# Fitting a helical minibinder to PqqA binding protein

How can a binder cover oily side chains while also satisfying the charges around them? That is the problem posed by this site on PqqA binding protein from Alphaproteobacteria, where isoleucine, phenylalanine and methionine lie among acidic residues and lysines.

The target, possibly one domain of the full protein: MTDILKINESIVPKFPKHVRFRFNKPRKEWVILAPERLVKMDPIAVEILQLVDGERTVKNIASELSEKFNAPLETILADVIEMLQDLSDKGFIEENG

The starting minibinder, 77 residues long: SLAMIREITYLAYRQIAQINKRLERFVERKRREAGGGPLGEEARREIEAAEREAEAEIERVERAALAQIEEVIRASQ

A model of the two together, with the target as the first chain:
Amino acid sequence: MTDILKINESIVPKFPKHVRFRFNKPRKEWVILAPERLVKMDPIAVEILQLVDGERTVKNIASELSEKFNAPLETILADVIEMLQDLSDKGFIEENG
Amino acid sequence: SLAMIREITYLAYRQIAQINKRLERFVERKRREAGGGPLGEEARREIEAAEREAEAEIERVERAALAQIEEVIRASQ
């Protein structure tokens, strides 16, 4: 597995044009839609991906979640980086810039 | 308090993510062992069992988090 993009706090994540983050009404769950794939997102991924807008940096996302969940920024930042790195490795997230 | 409820919720979300990641790694291992070919019947049964165990673990995490939240609410009344 080759990792093309290394996620860090300064990256501005966005969805590639062929990827959709949507609520799937029949299944009542949030999913990533991509060519030939539909992937269910767990609750922490949903929280992070709702803030992915091509404008916020990873640090901005972590700061908002730290405040929302009353949790240490350092902990949230590590979680966000790990989740976005995994999604980037799967082709669901890219860098805006 | 609301702060406590939010904190309980986040910790539950982290636990659920960890459970799903362990399941994903297990499934990937079984697929690698199959060498890119179709999964054998035993591997399929093992994956299905791991999926059921992950679901049960998630349900326990959710139930525990709800119980903690209910206690916070009760203590605030």
């Amino acid at each position: 597995m080759t990792d093309i993009l290394k996620i860090n706090e300064s990256i501005v994540p966005k969805f590639p044009k062929h990827v959709r983050f949507r609520f799937n009404k029949p299944r009542k769950e949030w999913v990533i839609l991509a060519p030939e794939r539909l992937v269910k997102m767990d609750p922490i991924a949903v929280e992070i991906l709702q803030l992915v807008d091509g404008e916020r940096t990873v640090k901005n996302i972590a700061s908002e979640l730290s405040e929302k969940f009353n949790a240490p920024l350092e902990t949230i930042l590590a979680d966000v980086i790990e989740m976005l790195q995994d999604l980037s490795d799967k082709g669901f997230i890219e860098e805006n810039g | 308090s609301l702060a406590m409820i939010r904190e309980i919720t986040y910790l539950a979300y982290r636990q659920i993510a960890q459970i799903n990641k362990r399941l994903e790694r297990f499934v990937e291992r079984k697929r690698r062992e199959a060498g890119g070919g179709p999964l054998g019947e035993e591997a399929r049964r093992e994956i299905e069992a791991a999926e059921r165990e992950a679901e049960a673990e998630i349900e326990r995490v959710e139930r525990a988090a709800l119980a903690q939240i209910e206690e916070v609410i009760r203590a605030s009344q």

All structures and outcomes here are computed, and none is measured. The binder meets the target through its first helix, where every substitution falls. Each mutant is made from, and compared with, the working design, meaning the best so far.

## Alanine 17 to isoleucine

The binder's Ala17 only grazes the target's Asp42 and Ile44. What happens when it becomes isoleucine?

The mutant is a far poorer predicted binder, with no reliable placement on the target, so alanine stays. Isoleucine branches close to the backbone and may be awkward here, though no contacts confirm this.

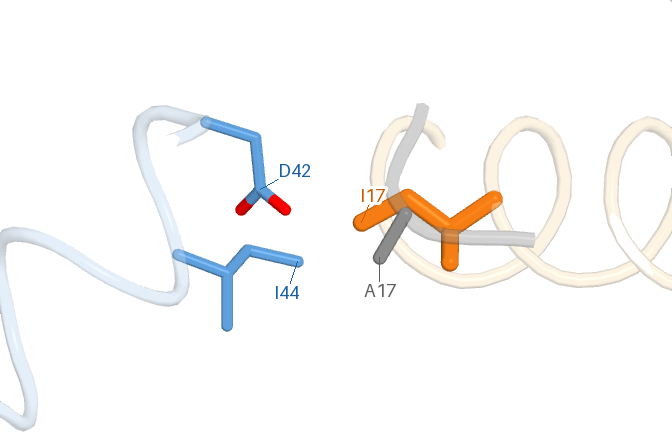
Alanine 17 to isoleucine near the target's Asp42 and Ile44, with the old side chain gray, the new one orange and target residues blue. Only one of the repeated predictions is pictured each time, with dashes for its possible hydrogen bonds; the text follows the consensus of the predictions, so the two can differ.

## Arginine 6 to histidine

Arg6 of the binder rests against the target's Phe69. How does histidine fare in its place?

This substitution is predicted to diminish binding sharply and is dropped. The mutant's position on the target is uncertain, leaving the cause unexplained.

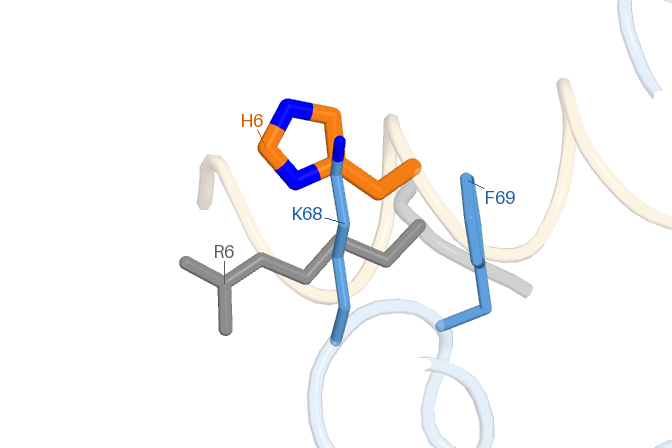
Arginine 6 to histidine, overlaid on the earlier pose, beside the target's Lys68 and Phe69.

## Tyrosine 13 to lysine

The binder's Tyr13 lies against Pro43, Ile44, Glu47 and Phe69 of the target. With that glutamate nearby, what does lysine do?

The result is a large predicted loss, and tyrosine remains. No dependable complex emerges. A slender, charged chain probably cannot cover this largely nonpolar patch as a ring does.

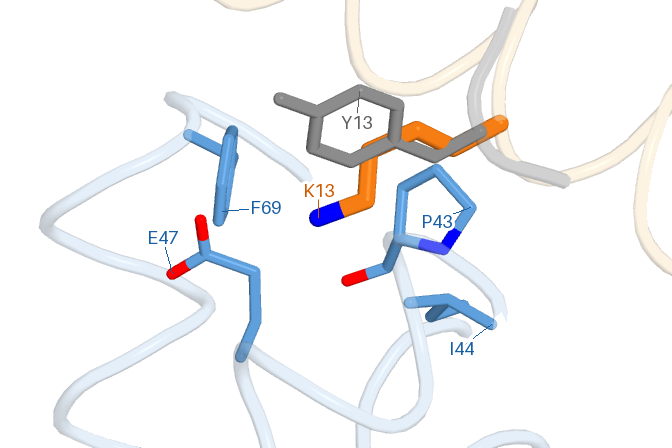
Tyrosine 13 to lysine, overlaid on the earlier pose, with the target's Pro43, Ile44, Glu47 and Phe69.

## Arginine 6 to glutamate

What follows if the binder's Arg6, leaning on the target's Phe69, reverses its charge by becoming glutamate?

A much poorer predicted binder results and is set aside, again without a trustworthy pose. An acid may be unwelcome beside the phenyl ring, but charge reversal cannot account for the histidine result too.

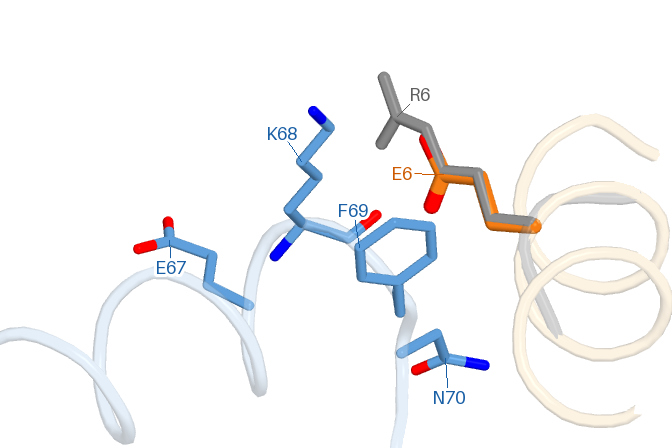
Arginine 6 to glutamate, overlaid on the earlier pose, near the target's Glu67, Lys68, Phe69 and Asn70.

## Alanine 17 to tyrosine

The binder's Ala17 has only a light hold on the target's Asp42 and Ile44. How does tyrosine compare?

It is predicted to boost binding, and this mutant becomes the working design. The ring settles against the target's Ile44 and Met83 and hydrogen-bonds to Asp86. Tyrosine seems to reach both oily and polar partners that alanine cannot, outweighing a lost salt bridge between the binder's Lys21 and the target's Glu82.

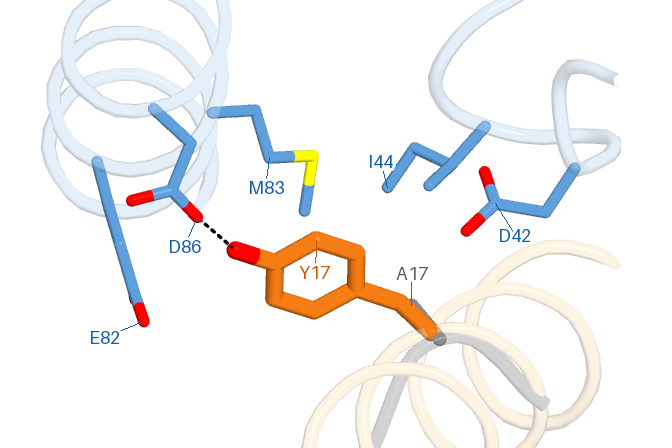
Alanine 17 to tyrosine among the target's Asp42, Ile44, Glu82, Met83 and Asp86.

## Alanine 3 to phenylalanine

Near the start of the helix, the binder's Ala3 touches the target's Asn70. What is the effect of phenylalanine?

The mutant shows a predicted loss, so alanine is kept. The ring finds only the same polar asparagine, which probably offers it little shelter. The binder's Lys21 also ends up near the target's Lys90, a possible repulsion.

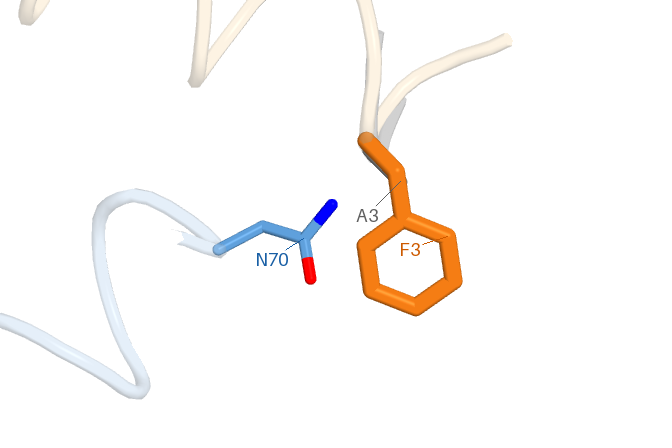
Alanine 3 to phenylalanine beside the target's Asn70.

## Tyrosine 17 to phenylalanine

The binder's Tyr17 contacts the target's Ile44 and Met83 and hydrogen-bonds to Asp86. What does removing its hydroxyl, to give phenylalanine, change?

Binding is predicted to diminish, and tyrosine stays. Phenylalanine still meets Ile44 and Met83 and adds Glu82, but cannot bond to Asp86. Since only the hydroxyl differs, that hydrogen bond very likely contributes.

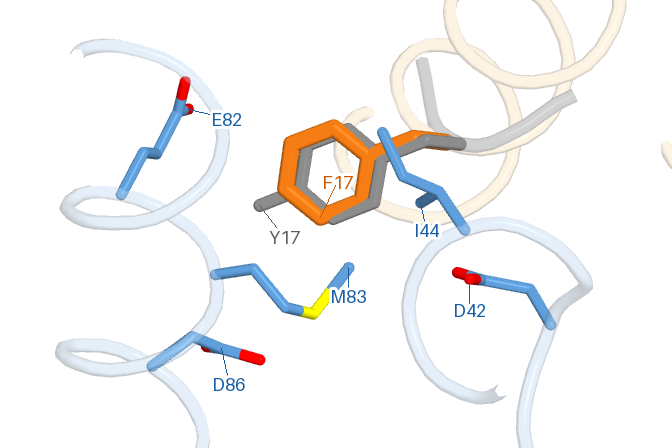
Tyrosine 17 to phenylalanine with the target's Asp42, Ile44, Glu82, Met83 and Asp86.

## Arginine 14 to lysine

Arg14 of the binder lies along the target's Asp79 and forms a salt bridge with it. How does lysine perform?

Predicted binding is essentially unchanged, and the working design retains arginine. Lysine preserves both the contact and the bridge, suggesting that either long, positive side chain serves.

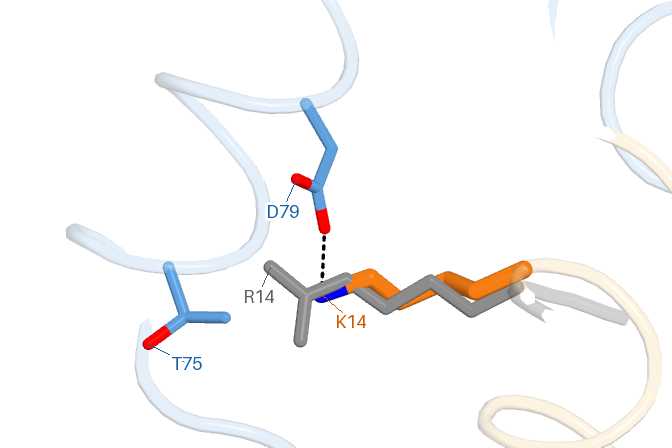
Arginine 14 to lysine near the target's Thr75 and Asp79.

## Tyrosine 13 to threonine

The binder's Tyr13 spans the target's Pro43, Ile44, Glu47 and Phe69. What happens with threonine, which also carries a hydroxyl?

A steep predicted loss rules it out, and the mutant has no well-defined place on the target. Threonine is presumably too short to cover the patch, hydroxyl or not.

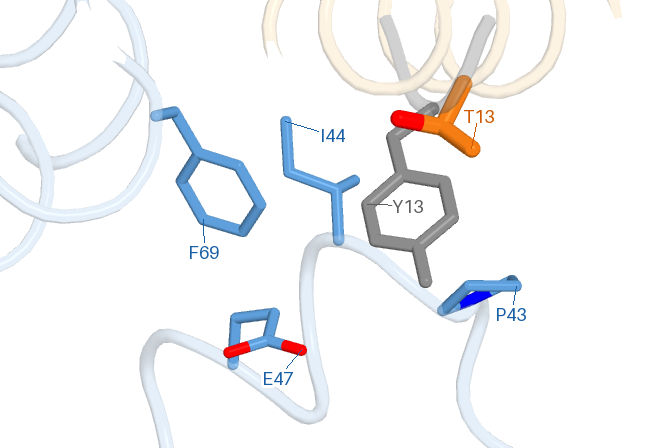
Tyrosine 13 to threonine facing the target's Pro43, Ile44, Glu47 and Phe69.

## Tyrosine 13 to glutamate

And if the binder's Tyr13, against those same target residues, becomes glutamate?

This too is a far poorer predicted binder, with an uncertain pose, and is discarded. Repulsion from the target's Glu47 could contribute, but positive, neutral and negative replacements all suffer, which points to the missing ring.

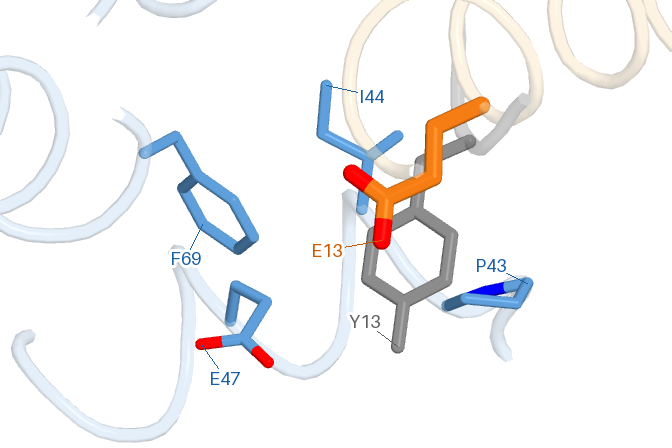
Tyrosine 13 to glutamate, overlaid on the earlier pose, with the target's Pro43, Ile44, Glu47 and Phe69.

## Lysine 21 to asparagine

In the working design, the binder's Lys21 makes a salt bridge with the target's Asp86. What does asparagine do there?

The substitution is predicted to diminish binding greatly, so lysine remains. No convincing complex is found. Short and neutral, asparagine cannot form the bridge, which plausibly explains the loss.

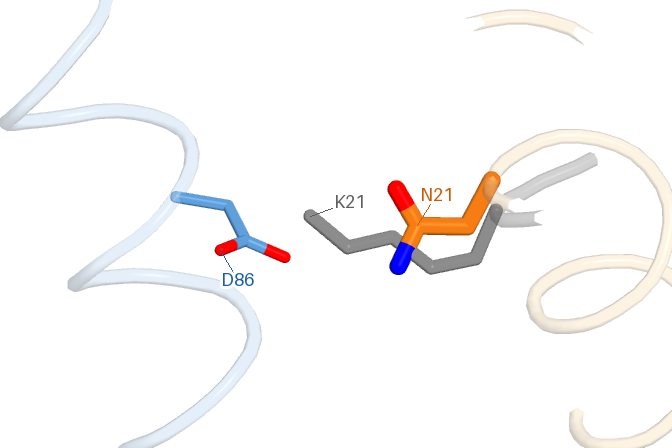
Lysine 21 to asparagine beside the target's Asp86.

## Threonine 9 to valine

The binder's Thr9 just brushes the target's Phe69. How does valine, similar in shape but nonpolar, compare?

The prediction hardly moves, and threonine stays. Valine touches Phe69 just as lightly, so the hydroxyl appears to matter little at this edge of the interface.

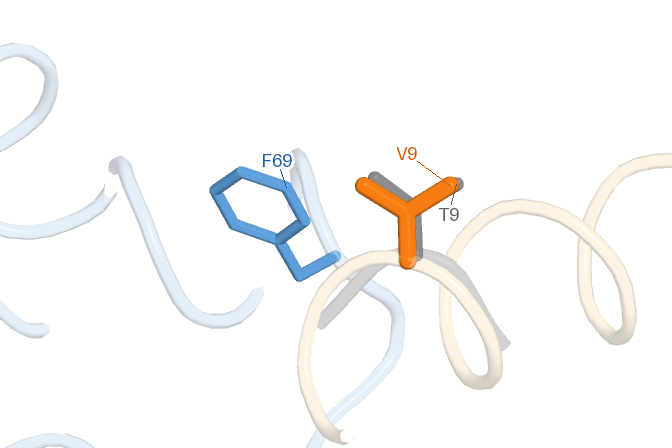
Threonine 9 to valine near the target's Phe69.

## Arginine 6 to proline

What comes of changing the binder's Arg6, still against the target's Phe69, to proline?

The mutant is a better predicted binder and takes over as the working design. Proline keeps the Phe69 contact, while the binder's Ala3 trades its packing against the target's Asn70 for a backbone hydrogen bond to it.

Proline often disrupts helices but is more easily tolerated near their beginnings. Its compact, nonpolar ring may suit Phe69 better than the polar ends of histidine or glutamate, and evidently no positive charge is required.

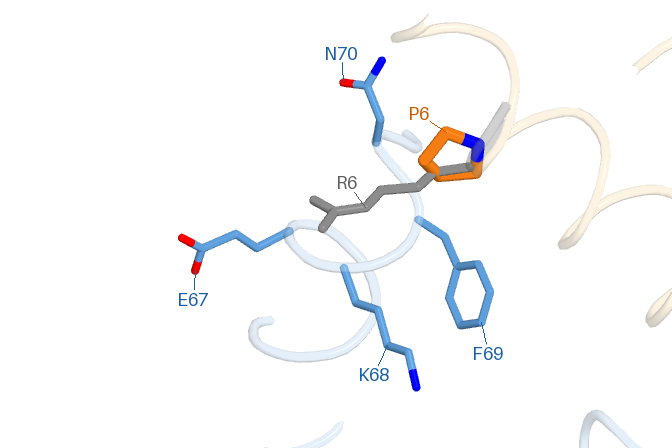
Arginine 6 to proline near the target's Glu67, Lys68, Phe69 and Asn70.

## Tyrosine 13 to valine

The binder's Tyr13 covers the target's Pro43, Ile44, Glu47 and Phe69. How does valine, small and wholly nonpolar, fare?

It brings a large predicted loss and is not kept. Valine touches Pro43 and Ile44 but misses Glu47 and Phe69. Elsewhere, the binder's Thr9 loses contact with Phe69, its Tyr17 no longer bonds to Asp86, and its Glu24 approaches that like-charged aspartate. The broad ring may help seat the whole helix.

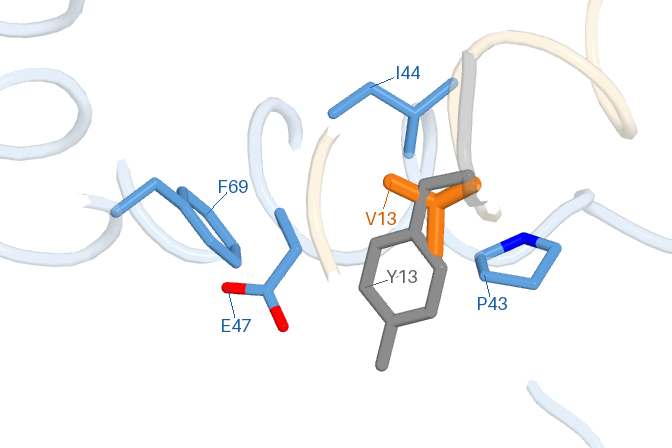
Tyrosine 13 to valine with the target's Pro43, Ile44, Glu47 and Phe69.

## Glutamate 7 to tyrosine

Glu7 of the binder joins the target's Phe69 through a hydrogen bond between their backbones. What does tyrosine change?

This substitution yields a predicted gain and is carried into the working design. The backbone bond survives, and the ring now rests on the target's Ala71. Covering that small nonpolar loop residue probably helps, even though the binder's Thr9 loses its contact with Phe69.

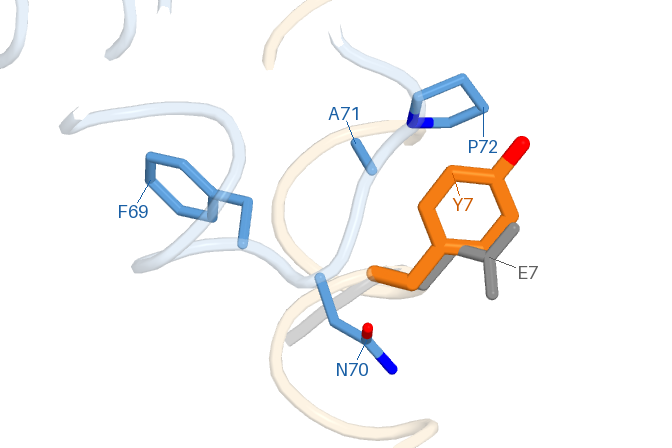
Glutamate 7 to tyrosine beside the target's Phe69, Asn70, Ala71 and Pro72.

## Arginine 14 to asparagine

The binder's Arg14 pairs with the target's Asp79 in a salt bridge. What is the effect of asparagine?

The mutant is a much poorer predicted binder, so arginine stays. Asparagine only skims the target's Ile44 and Asp79, and the binder's Lys21 moves near the target's Lys90. Together with the lysine result, this suggests that position 14 needs reach and positive charge.

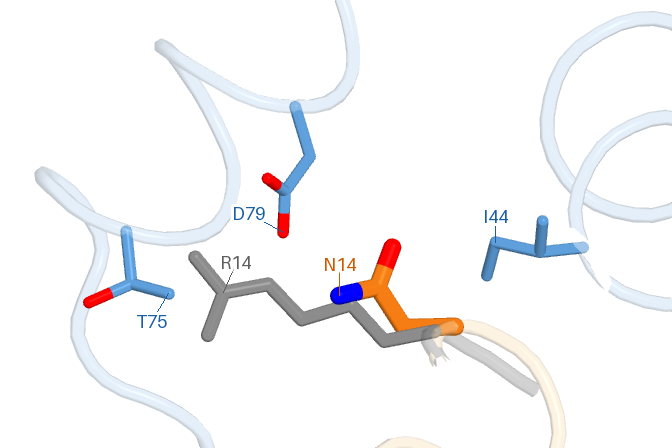
Arginine 14 to asparagine with the target's Ile44, Thr75 and Asp79.

## The resulting design

The best design overall combines alanine 17 to tyrosine, arginine 6 to proline and glutamate 7 to tyrosine. It is a far better predicted binder than the starting design, and its interface is modelled with confidence.

Its sequence: SLAMIPYITYLAYRQIYQINKRLERFVERKRREAGGGPLGEEARREIEAAEREAEAEIERVERAALAQIEEVIRASQ

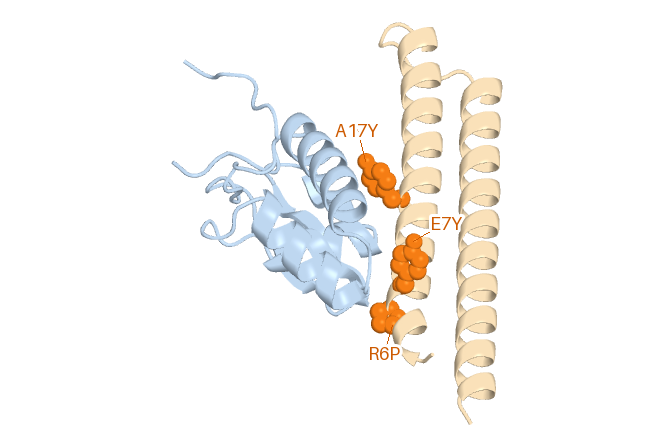
The final complex, with the target pale blue, the binder pale orange and side chains that differ from the start as orange spheres.

## What this target wants from a binder

The predictions favor aromatic rings over the target's nonpolar surface. The binder's Tyr13 covers Pro43, Ile44, Glu47 and Phe69, and its Tyr17 combines contact with Ile44 and Met83 with a hydrogen bond to Asp86. The binder's Tyr10 similarly meets Ile44, Phe69 and Ile76 and bonds to Asp79, while its Ile16 touches Pro43, though neither position is varied here.

Around the target's Phe69, Asn70 and Ala71, the favored binder residues are alanine at 3, proline at 6 and tyrosine at 7, while threonine and valine serve about equally at 9. Complementary charges complete the interface: arginine or lysine at binder position 14 for Asp79, lysine at 21 for Asp86, and the untested Glu24 for Lys90.

The predictions argue against small or charged replacements at binder position 13, isoleucine or loss of the hydroxyl at 17, histidine or glutamate at 6, phenylalanine at 3, and short, neutral asparagine in place of the positive charges at 14 and 21.